Minibinder designs against a Phascolarctobacterium D-Ala-D-Ala carboxypeptidase family metallohydrolase

Target sequence: MAKYFVQSEFNCRCGCGHTSKALLIDTLDVIRAELGCPIYITSGARCPAHNAAVGGVPDSYHICGLAADCVPDDGDLNRLANIMRQFAPTANILIYYSSGFVHFDLGCGLNGRTLIMD

Starting binder sequence: SVKERIAKNMKEELGEEFKKLVAKAKKIYPYGANAKDDADIVFDIMEVYAKEKGITQAEFFKKYGRKQ

Co-folded model of the target and the binder:
Amino acid sequence: MAKYFVQSEFNCRCGCGHTSKALLIDTLDVIRAELGCPIYITSGARCPAHNAAVGGVPDSYHICGLAADCVPDDGDLNRLANIMRQFAPTANILIYYSSGFVHFDLGCGLNGRTLIMD
Amino acid sequence: SVKERIAKNMKEELGEEFKKLVAKAKKIYPYGANAKDDADIVFDIMEVYAKEKGITQAEFFKKYGRKQ
Repeated sequence: MAKYFVQSEFNCRCGCGHTSKALLIDTLDVIRAELGCPIYITSGARCPAHNAAVGGVPDSYHICGLAADCVPDDGDLNRLANIMRQFAPTANILIYYSSGFVHFDLGCGLNGRTLIMD
Repeated sequence: SVKERIAKNMKEELGEEFKKLVAKAKKIYPYGANAKDDADIVFDIMEVYAKEKGITQAEFFKKYGRKQ
């Protein structure tokens, strides 16, 4: 049971009710606890229609409920990304410095990468 | 909720500008027409606002994410 997040924070922004898997939410809950400040989930699950509407790739991990776009309250993207890697060794972590958020996913891959997307 | 807090903070700070942002967000994001209240689309509103002001999402939440 997540301490810091409620399920609805991960609902598709279109309002369809599509939401994220417990594995993602529980992992981010531990990350949030270590970070020590709020994490804003600006995009959790995406239904296929919403994913297409926002320009997401067809195989986005947002569709299967295993990805979230995250903004740390203190604005420290690097510290968030480091803590994410600490608690999710195989995650994909994409840092968007210009936009000011970090994409985090627990995709099917075993060798997720940390990438700078700006 | 976090979304309700942010929508309230934006409305209080921006006044009429907030109404214009709501209208823009509904045009850009096709699902916004189904929103029952501005908080439901607040992150769509945030994306429009941050782009127009040239600020990051982190900078946005620093200003509008605070609790009272």

All structures and binding effects here are predictions from computer-modelled interfaces, not measurements.

1. Assume T56Y, F61Y and G65T are introduced into the starting binder, the first template. Is binding expected to drop? Prediction: Yes, sharply, and the design has no reliable placement on the target. In the template, loop residue Thr56 lies against target Ser99 and Gly100. In helix 4, Phe61 rests on target Tyr40, Thr42 and Val71, while the Gly65 backbone hydrogen-bonds to that tyrosine. Every replacement adds bulk, so crowding is plausible, but none can be singled out.

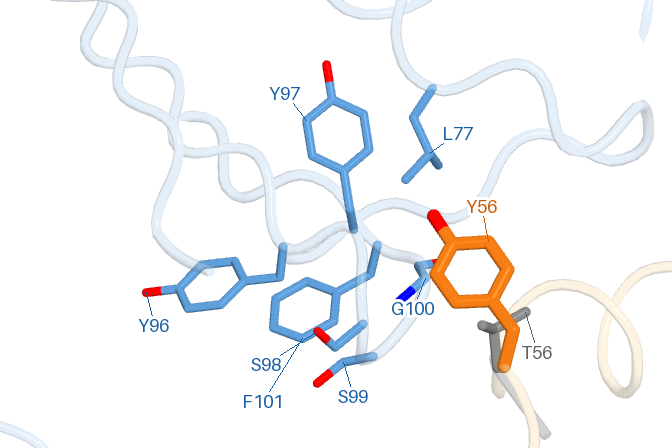
T56Y laid onto the template's pose near target Ser98, Ser99 and Gly100, with the old side chain gray, the new one orange and target residues blue. In every panel, a dashed line is a polar contact in that particular model; the text counts only contacts that most of the models share.

2. Could you help me understand how D44R affects recognition of the target? Prediction: Recognition suffers badly, and no dependable complex emerges. The template's Asp44, in helix 3, forms a salt bridge with target Arg13. Reversing its charge probably turns attraction into repulsion, with a much longer side chain to accommodate as well.

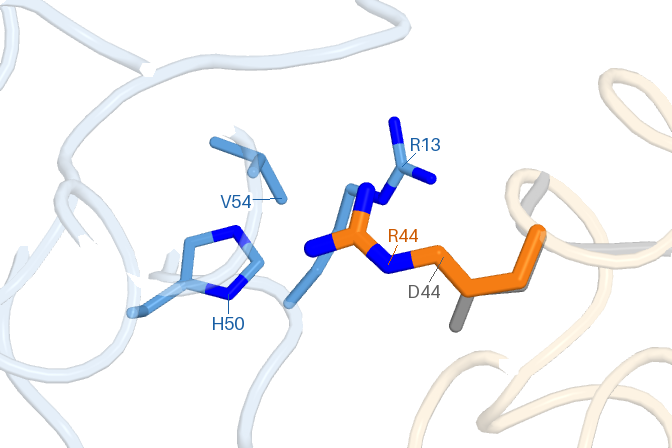
D44R laid onto the template's pose near target Arg13, His50 and Val54.

3. Do Q57M and F61L together reduce the binder's affinity? Prediction: Yes, greatly, leaving the binding mode uncertain. The template's Gln57, in helix 4, touches target Phe101 and shares a backbone hydrogen bond with target Ser99. Methionine lacks its amide, and leucine lacks the flat ring that Phe61 sets against target Tyr40, Thr42 and Val71. Either loss could be responsible.

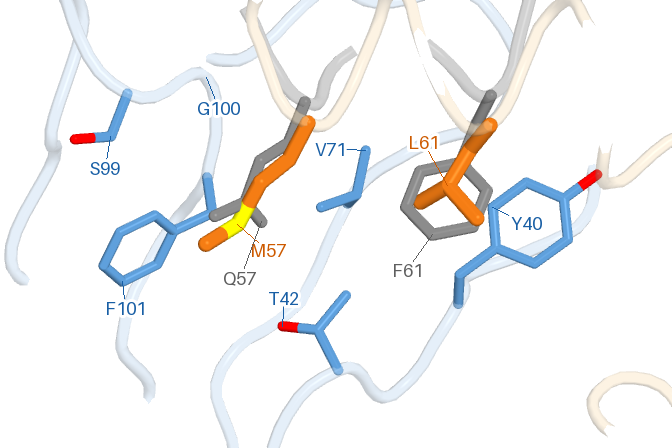
Q57M and F61L with target Tyr40, Thr42, Val71, Ser99 and Phe101.

4. Is the combination of T56S and A58V deleterious to binding? Prediction: No, it is highly advantageous, and this design becomes the template. Binder Ser56 only grazes target Ser98, Ser99 and Gly100, where threonine sat more closely. Binder Val58 trades alanine's backbone hydrogen bond with target Gly100 for packing against Gly75 and Gly100, whose lack of side chains may leave room for its branch. Elsewhere, binder Tyr29 gains target Val54, while binder Tyr31 leaves target Arg13 and His50. The two replacements cannot be credited separately.

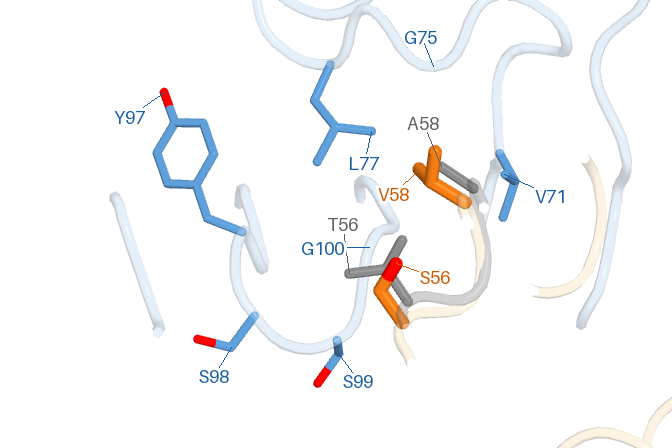
A58V and T56S with target Gly75, Ser98, Ser99 and Gly100.

5. Would you keep the Q57D design or drop it? Prediction: Drop it; binding suffers severely and the model cannot place the binder with confidence. Aspartate could in principle make the same backbone bond to target Ser99, so the side chain is the likely issue. A short, charged group seems a poor substitute for neutral glutamine against target Phe101.

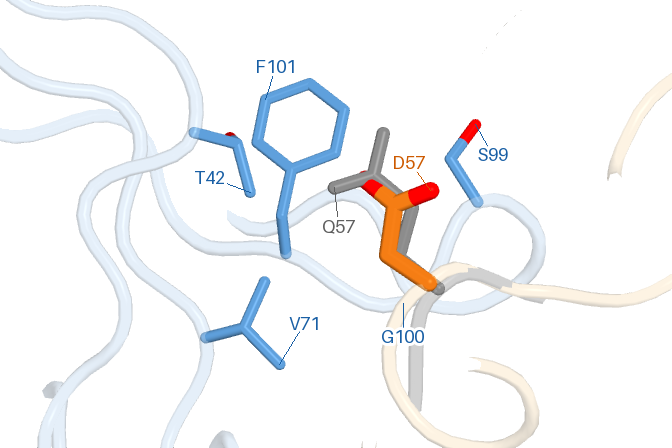
Q57D with target Thr42, Val71, Ser99 and Phe101.

6. Does K3R favour or disfavour binding to the target? Prediction: It favours binding, and Arg3 joins the template. In helix 1, the old lysine only brushes target Ser8, whereas arginine hydrogen-bonds to the backbone of target Glu9 and Asn11. Its broad guanidinium group probably bridges backbone oxygens more readily than lysine's amine. Binder Asp44 also gains a hydrogen bond to target His50.

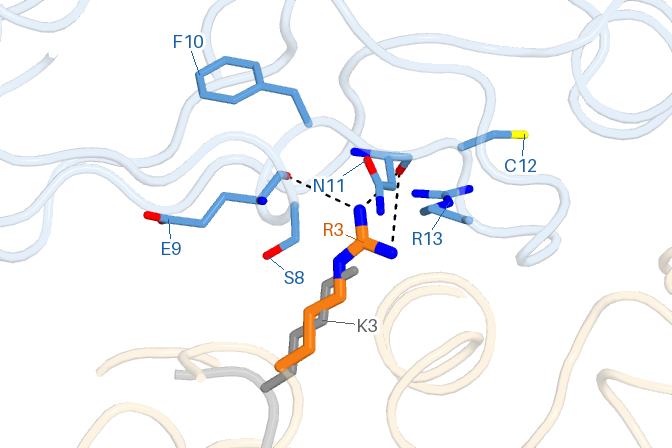
K3R with target Ser8, Glu9 and Asn11.

7. Assume F61Y is introduced alone. Is binding expected to drop? Prediction: Yes, steeply, with no trustworthy bound arrangement. The only addition is a hydroxyl on the binder ring that meets target Tyr40, Thr42 and Val71. That patch may offer neither space nor a partner for it. This replacement could account for the result of design 1, though it does not clear the other two.

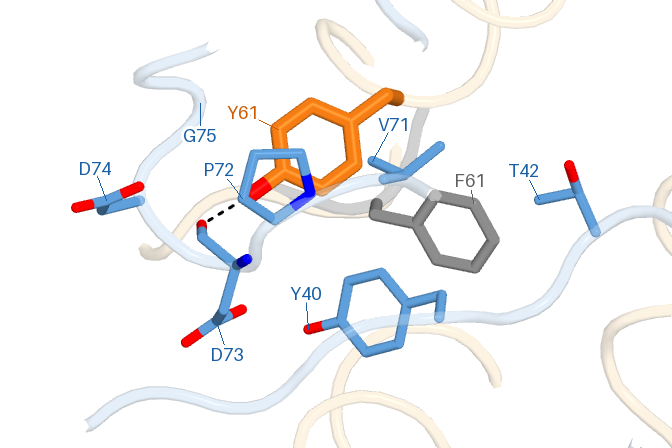
F61Y with target Tyr40, Thr42 and Val71.

8. I wonder what F43D, S56T and V58A do to recognition of the target. Prediction: Recognition is much poorer, and the binder's position is unresolved. The template's Phe43, in helix 3, covers target Arg13, Ile41 and Thr42, a surface that a small carboxylate could hardly fill. The other replacements undo design 4, including Val58's packing on target Gly75 and Gly100, so the ring's loss need not be the whole cause.

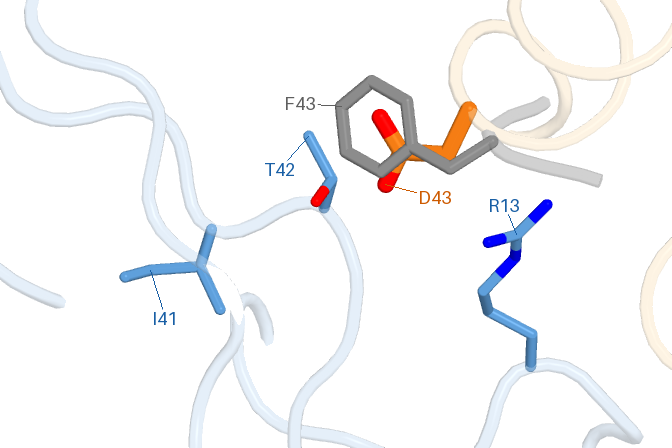
F43D with target Arg13, Ile41 and Thr42.

9. Do P30F, D44G and S56L reduce affinity for the target? Prediction: Yes, heavily, and no convincing complex forms. In the template, loop residue Pro30 touches target Ala53, Asp44 bonds to target Arg13 and His50, and Ser56 skims target Ser98 to Gly100. Glycine removes the carboxylate and may loosen helix 3, while both loop positions gain bulk. Their separate effects are unknown.

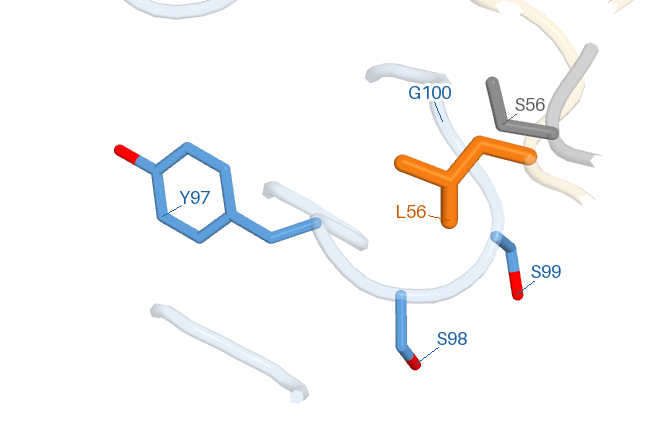
S56L with target Tyr97, Ser98, Ser99 and Gly100.

10. Is V2M deleterious to binding? Prediction: Yes, it is plainly deleterious. The template's Val2, at the start of helix 1, makes only glancing contact with target Glu9 and Tyr40. The longer methionine settles against that tyrosine, yet the design ranks lower, which the contacts do not explain.

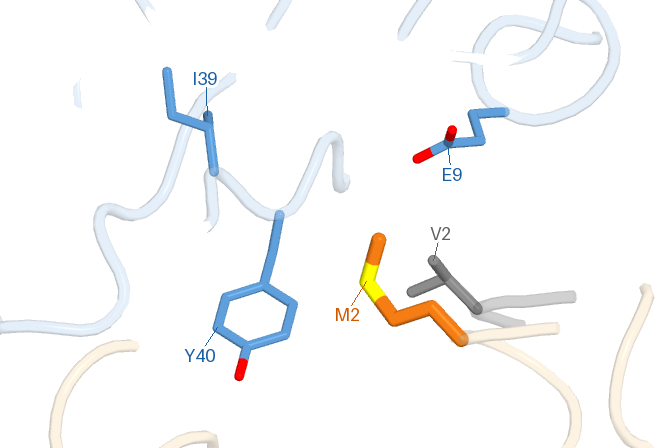
V2M with target Glu9, Ile39 and Tyr40.

11. Would you keep or drop D40N? Prediction: Either way; binding hardly shifts, and the template stays unchanged. This binder loop position just skims target Arg13 as either aspartate or asparagine, suggesting that its charge matters little. Binder Tyr29 loses target Ala53, and binder Phe43 loses target Arg13 and Ile41, without an evident net cost.

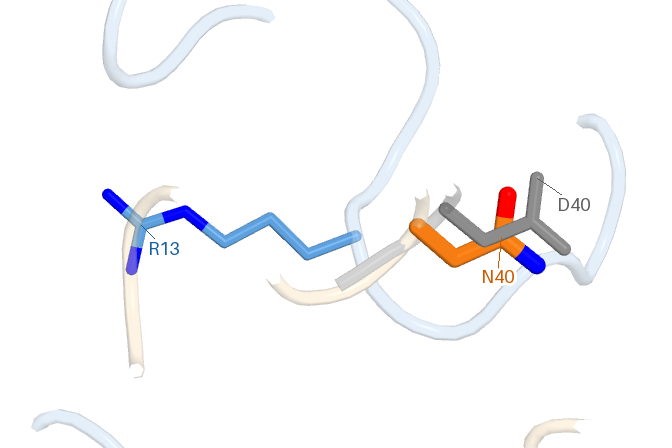
D40N with target Arg13.

12. Comment on whether F43L, E47H and Q57Y together favour or disfavour binding. Prediction: They strongly disfavour it, and the model finds no firm placement. The template's Glu47, in helix 3, makes a salt bridge to target Arg13 that histidine cannot reproduce. Leucine also removes the binder's ring beside target Arg13, Ile41 and Thr42, and tyrosine may be too bulky next to target Phe101. Any of these could contribute.

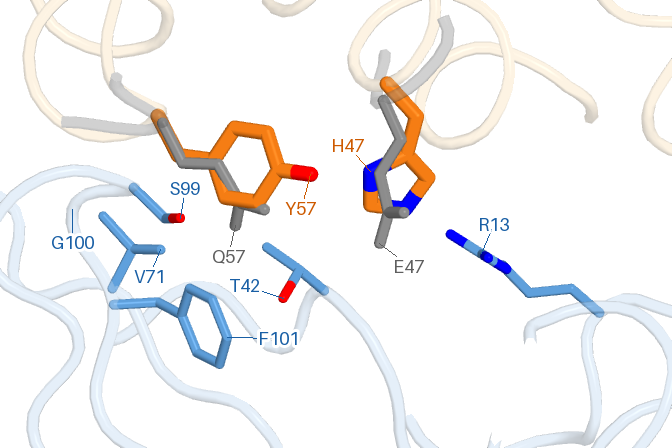
Q57Y and E47H with target Arg13, Thr42, Ser99 and Phe101.

13. Suppose the binder carries Y31K. Is binding expected to fall? Prediction: Yes, by a large margin. Lysine at this loop position still touches target Cys14, as tyrosine does, and binder Gln57 gains target Val71. However, binder Asp44 loses its hydrogen bond to target His50, and binder Tyr29 leaves target Ala53. The ring may support the surrounding loop, or a positive charge may be unwelcome near target Arg13.

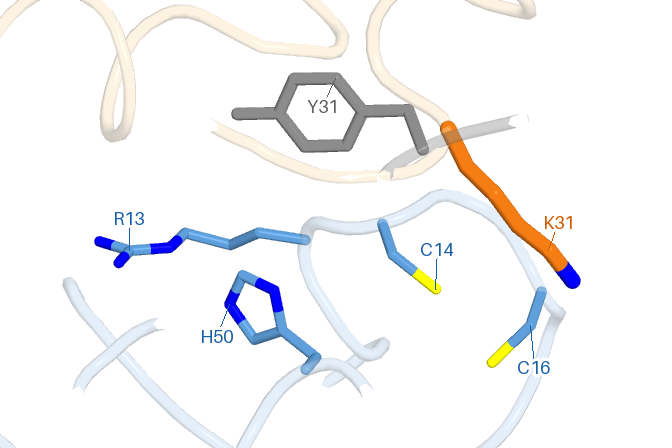
Y31K with target Arg13, Cys14, Cys16 and His50.

14. How do N34D, F43D and E47D affect recognition of the target? Prediction: Recognition deteriorates greatly, with no credible docked structure. The template's loop residue Asn34 lies along target Cys14, Gly15 and Cys16, and its replacement adds a charge there. Binder Phe43 again gives up the ring covering target Arg13, Ile41 and Thr42, while E47D shortens an acid paired with Arg13. Sharing F43D with design 8 makes that replacement a suspect, without isolating it.

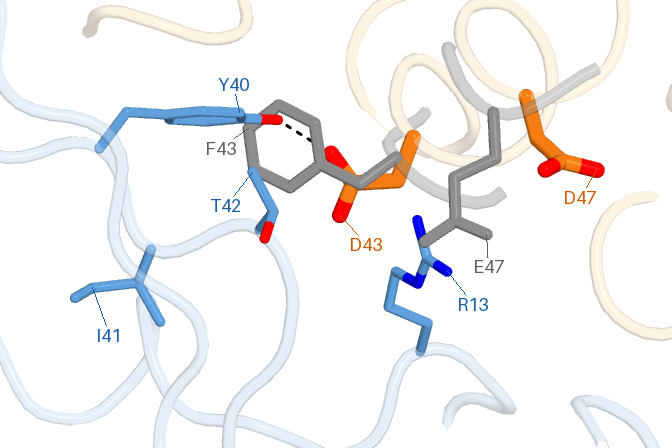
F43D and E47D with target Arg13, Ile41 and Thr42.

15. Does D44E reduce the binder's affinity? Prediction: Yes, substantially. Glutamate still lies against target Arg13 but lacks aspartate's salt bridge to it and the hydrogen bond to target His50. Binder Tyr31 gains target Arg13, but binder Arg3, Tyr29 and Phe43 lose target Asn11, Ala53 and Ile41, respectively. With the charge unchanged, the extra methylene probably misplaces the carboxylate and disturbs the wider fit.

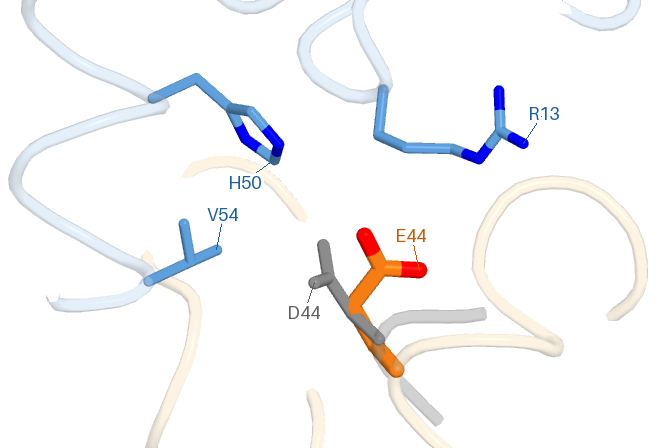
D44E with target Arg13, His50 and Val54.

16. Is F61W deleterious to binding? Prediction: Yes, severely, and the bound geometry becomes uncertain. Tryptophan keeps an aromatic face in helix 4, but its double ring may not fit where phenylalanine meets target Tyr40, Thr42 and Val71. As with tyrosine, being aromatic does not seem to be enough.

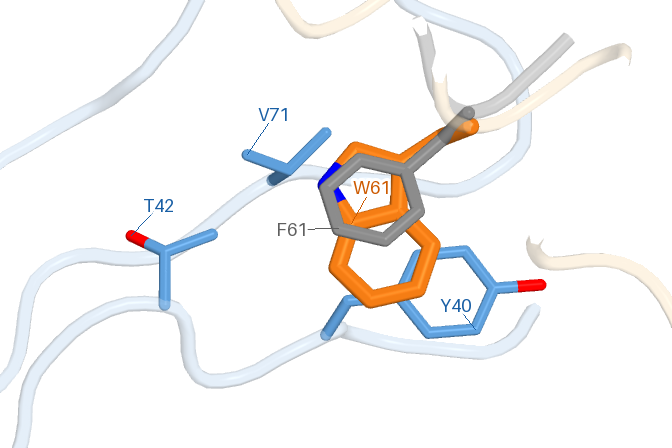
F61W with target Tyr40, Thr42 and Val71.

17. Would you keep the F61R design or drop it? Prediction: Drop it; binding is far weaker, with no dependable placement. Arginine would bring a long, charged side chain to the largely nonpolar contact with target Tyr40, Thr42 and Val71. Taken together, the replacements at binder position 61 suggest a site that suits both the shape and the nonpolar character of phenylalanine.

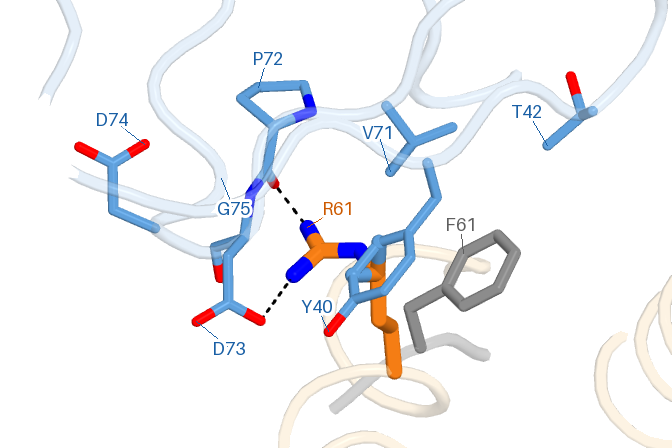
F61R with target Tyr40, Thr42, Val71 and Asp73.

18. Do G32D, D40N and E47D together favour or disfavour binding? Prediction: They favour it, and all three enter the template. Binder loop residue Gly32 has no lasting target contact, but Asp32 makes a backbone hydrogen bond with target Cys14 and rests on Gly15. Binder Asn40 now meets that glycine too, and the shorter Asp47 keeps the salt bridge to target Arg13. Binder Pro30 gains target Ala49 and His50, and binder Asp44 sits closer against His50, while binder Tyr31 and Phe43 lose target Cys14 and Ile41, respectively. A better-seated loop may explain the gain. D40N alone is predicted to be neutral, but each replacement's share here is unknown.

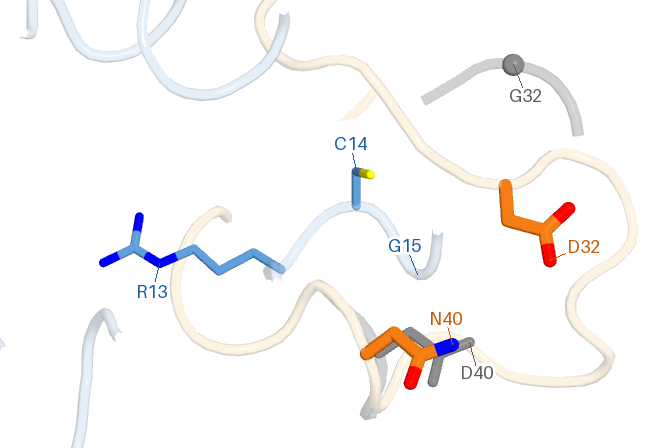
D40N and G32D with target Arg13, Cys14 and Gly15.

19. Assume D44E is introduced into this template. Is binding expected to drop? Prediction: Yes, sharply. Glutamate keeps the salt bridge to target Arg13 this time, but loses both the packing and the hydrogen bond with target His50. Binder Val2 gains target Tyr40, while binder Arg3, Tyr29 and Pro30 lose target Asn11, Ala53 and Ala49, respectively. Aspartate's shorter reach seems to be what lets one side chain serve both Arg13 and His50.

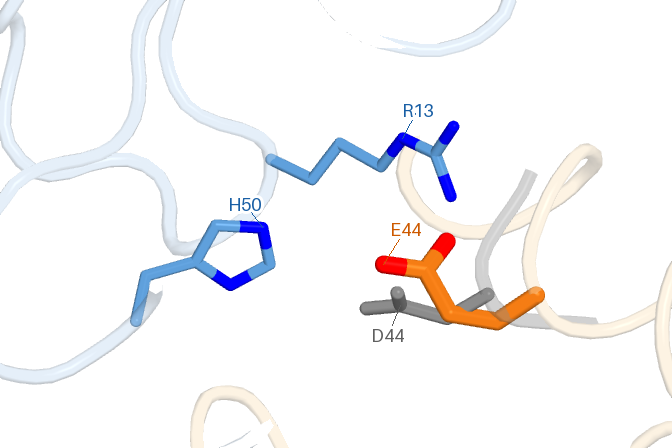
D44E with target Arg13 and His50.

The best binder overall is design 18, which carries K3R, G32D, D40N, E47D, T56S and A58V. It has a confidently modelled interface and is predicted to bind far better than the starting binder.

Final binder sequence: SVRERIAKNMKEELGEEFKKLVAKAKKIYPYDANAKDDANIVFDIMDVYAKEKGISQVEFFKKYGRKQ

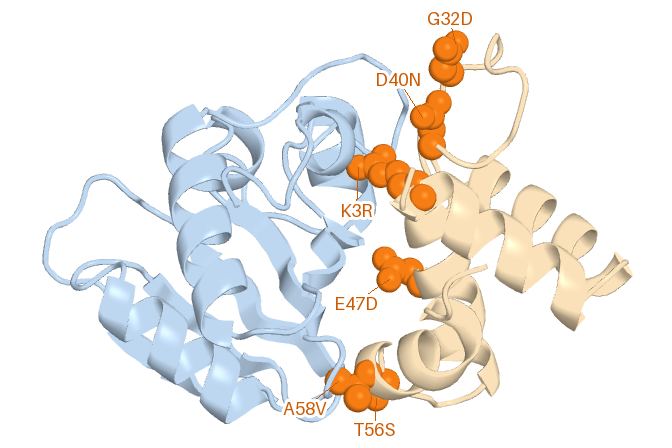
The whole final complex, with the target pale blue, the binder pale orange and side chains that differ from the start as orange spheres.

So what does this target want from a binder? Around target Arg13 and His50, the predictions favour aspartate at binder position 44, where both glutamate and arginine fare badly. An acid at binder position 47 also pairs with Arg13, and either length can do so. Around target Tyr40, Thr42 and Val71, they favour phenylalanine at binder position 61 over tyrosine, tryptophan or arginine. Binder Phe43 and Met46 add nonpolar cover on target Thr42, and the backbone of binder Gly65 bonds to target Tyr40, though none of these three is tested alone.

The predictions also favour neutral glutamine at binder position 57, which in the final model hydrogen-bonds to target Thr42 and Ser99 and lies against Val71 and Phe101. Binder Ser56 and Val58 do well as a pair near target Gly100, and binder Arg3 suits the backbone of target Glu9 and Asn11. Binder Asp32 and Asn40 meet target Gly15 and are favoured as a set with Asp47, while binder Tyr29 and Pro30 rest on the target helix from Ala49 to Val54. The predictions argue against lysine at binder position 31, methionine at 2 and aspartate at 57, and against assuming that a similar side chain will serve at 44 or 61.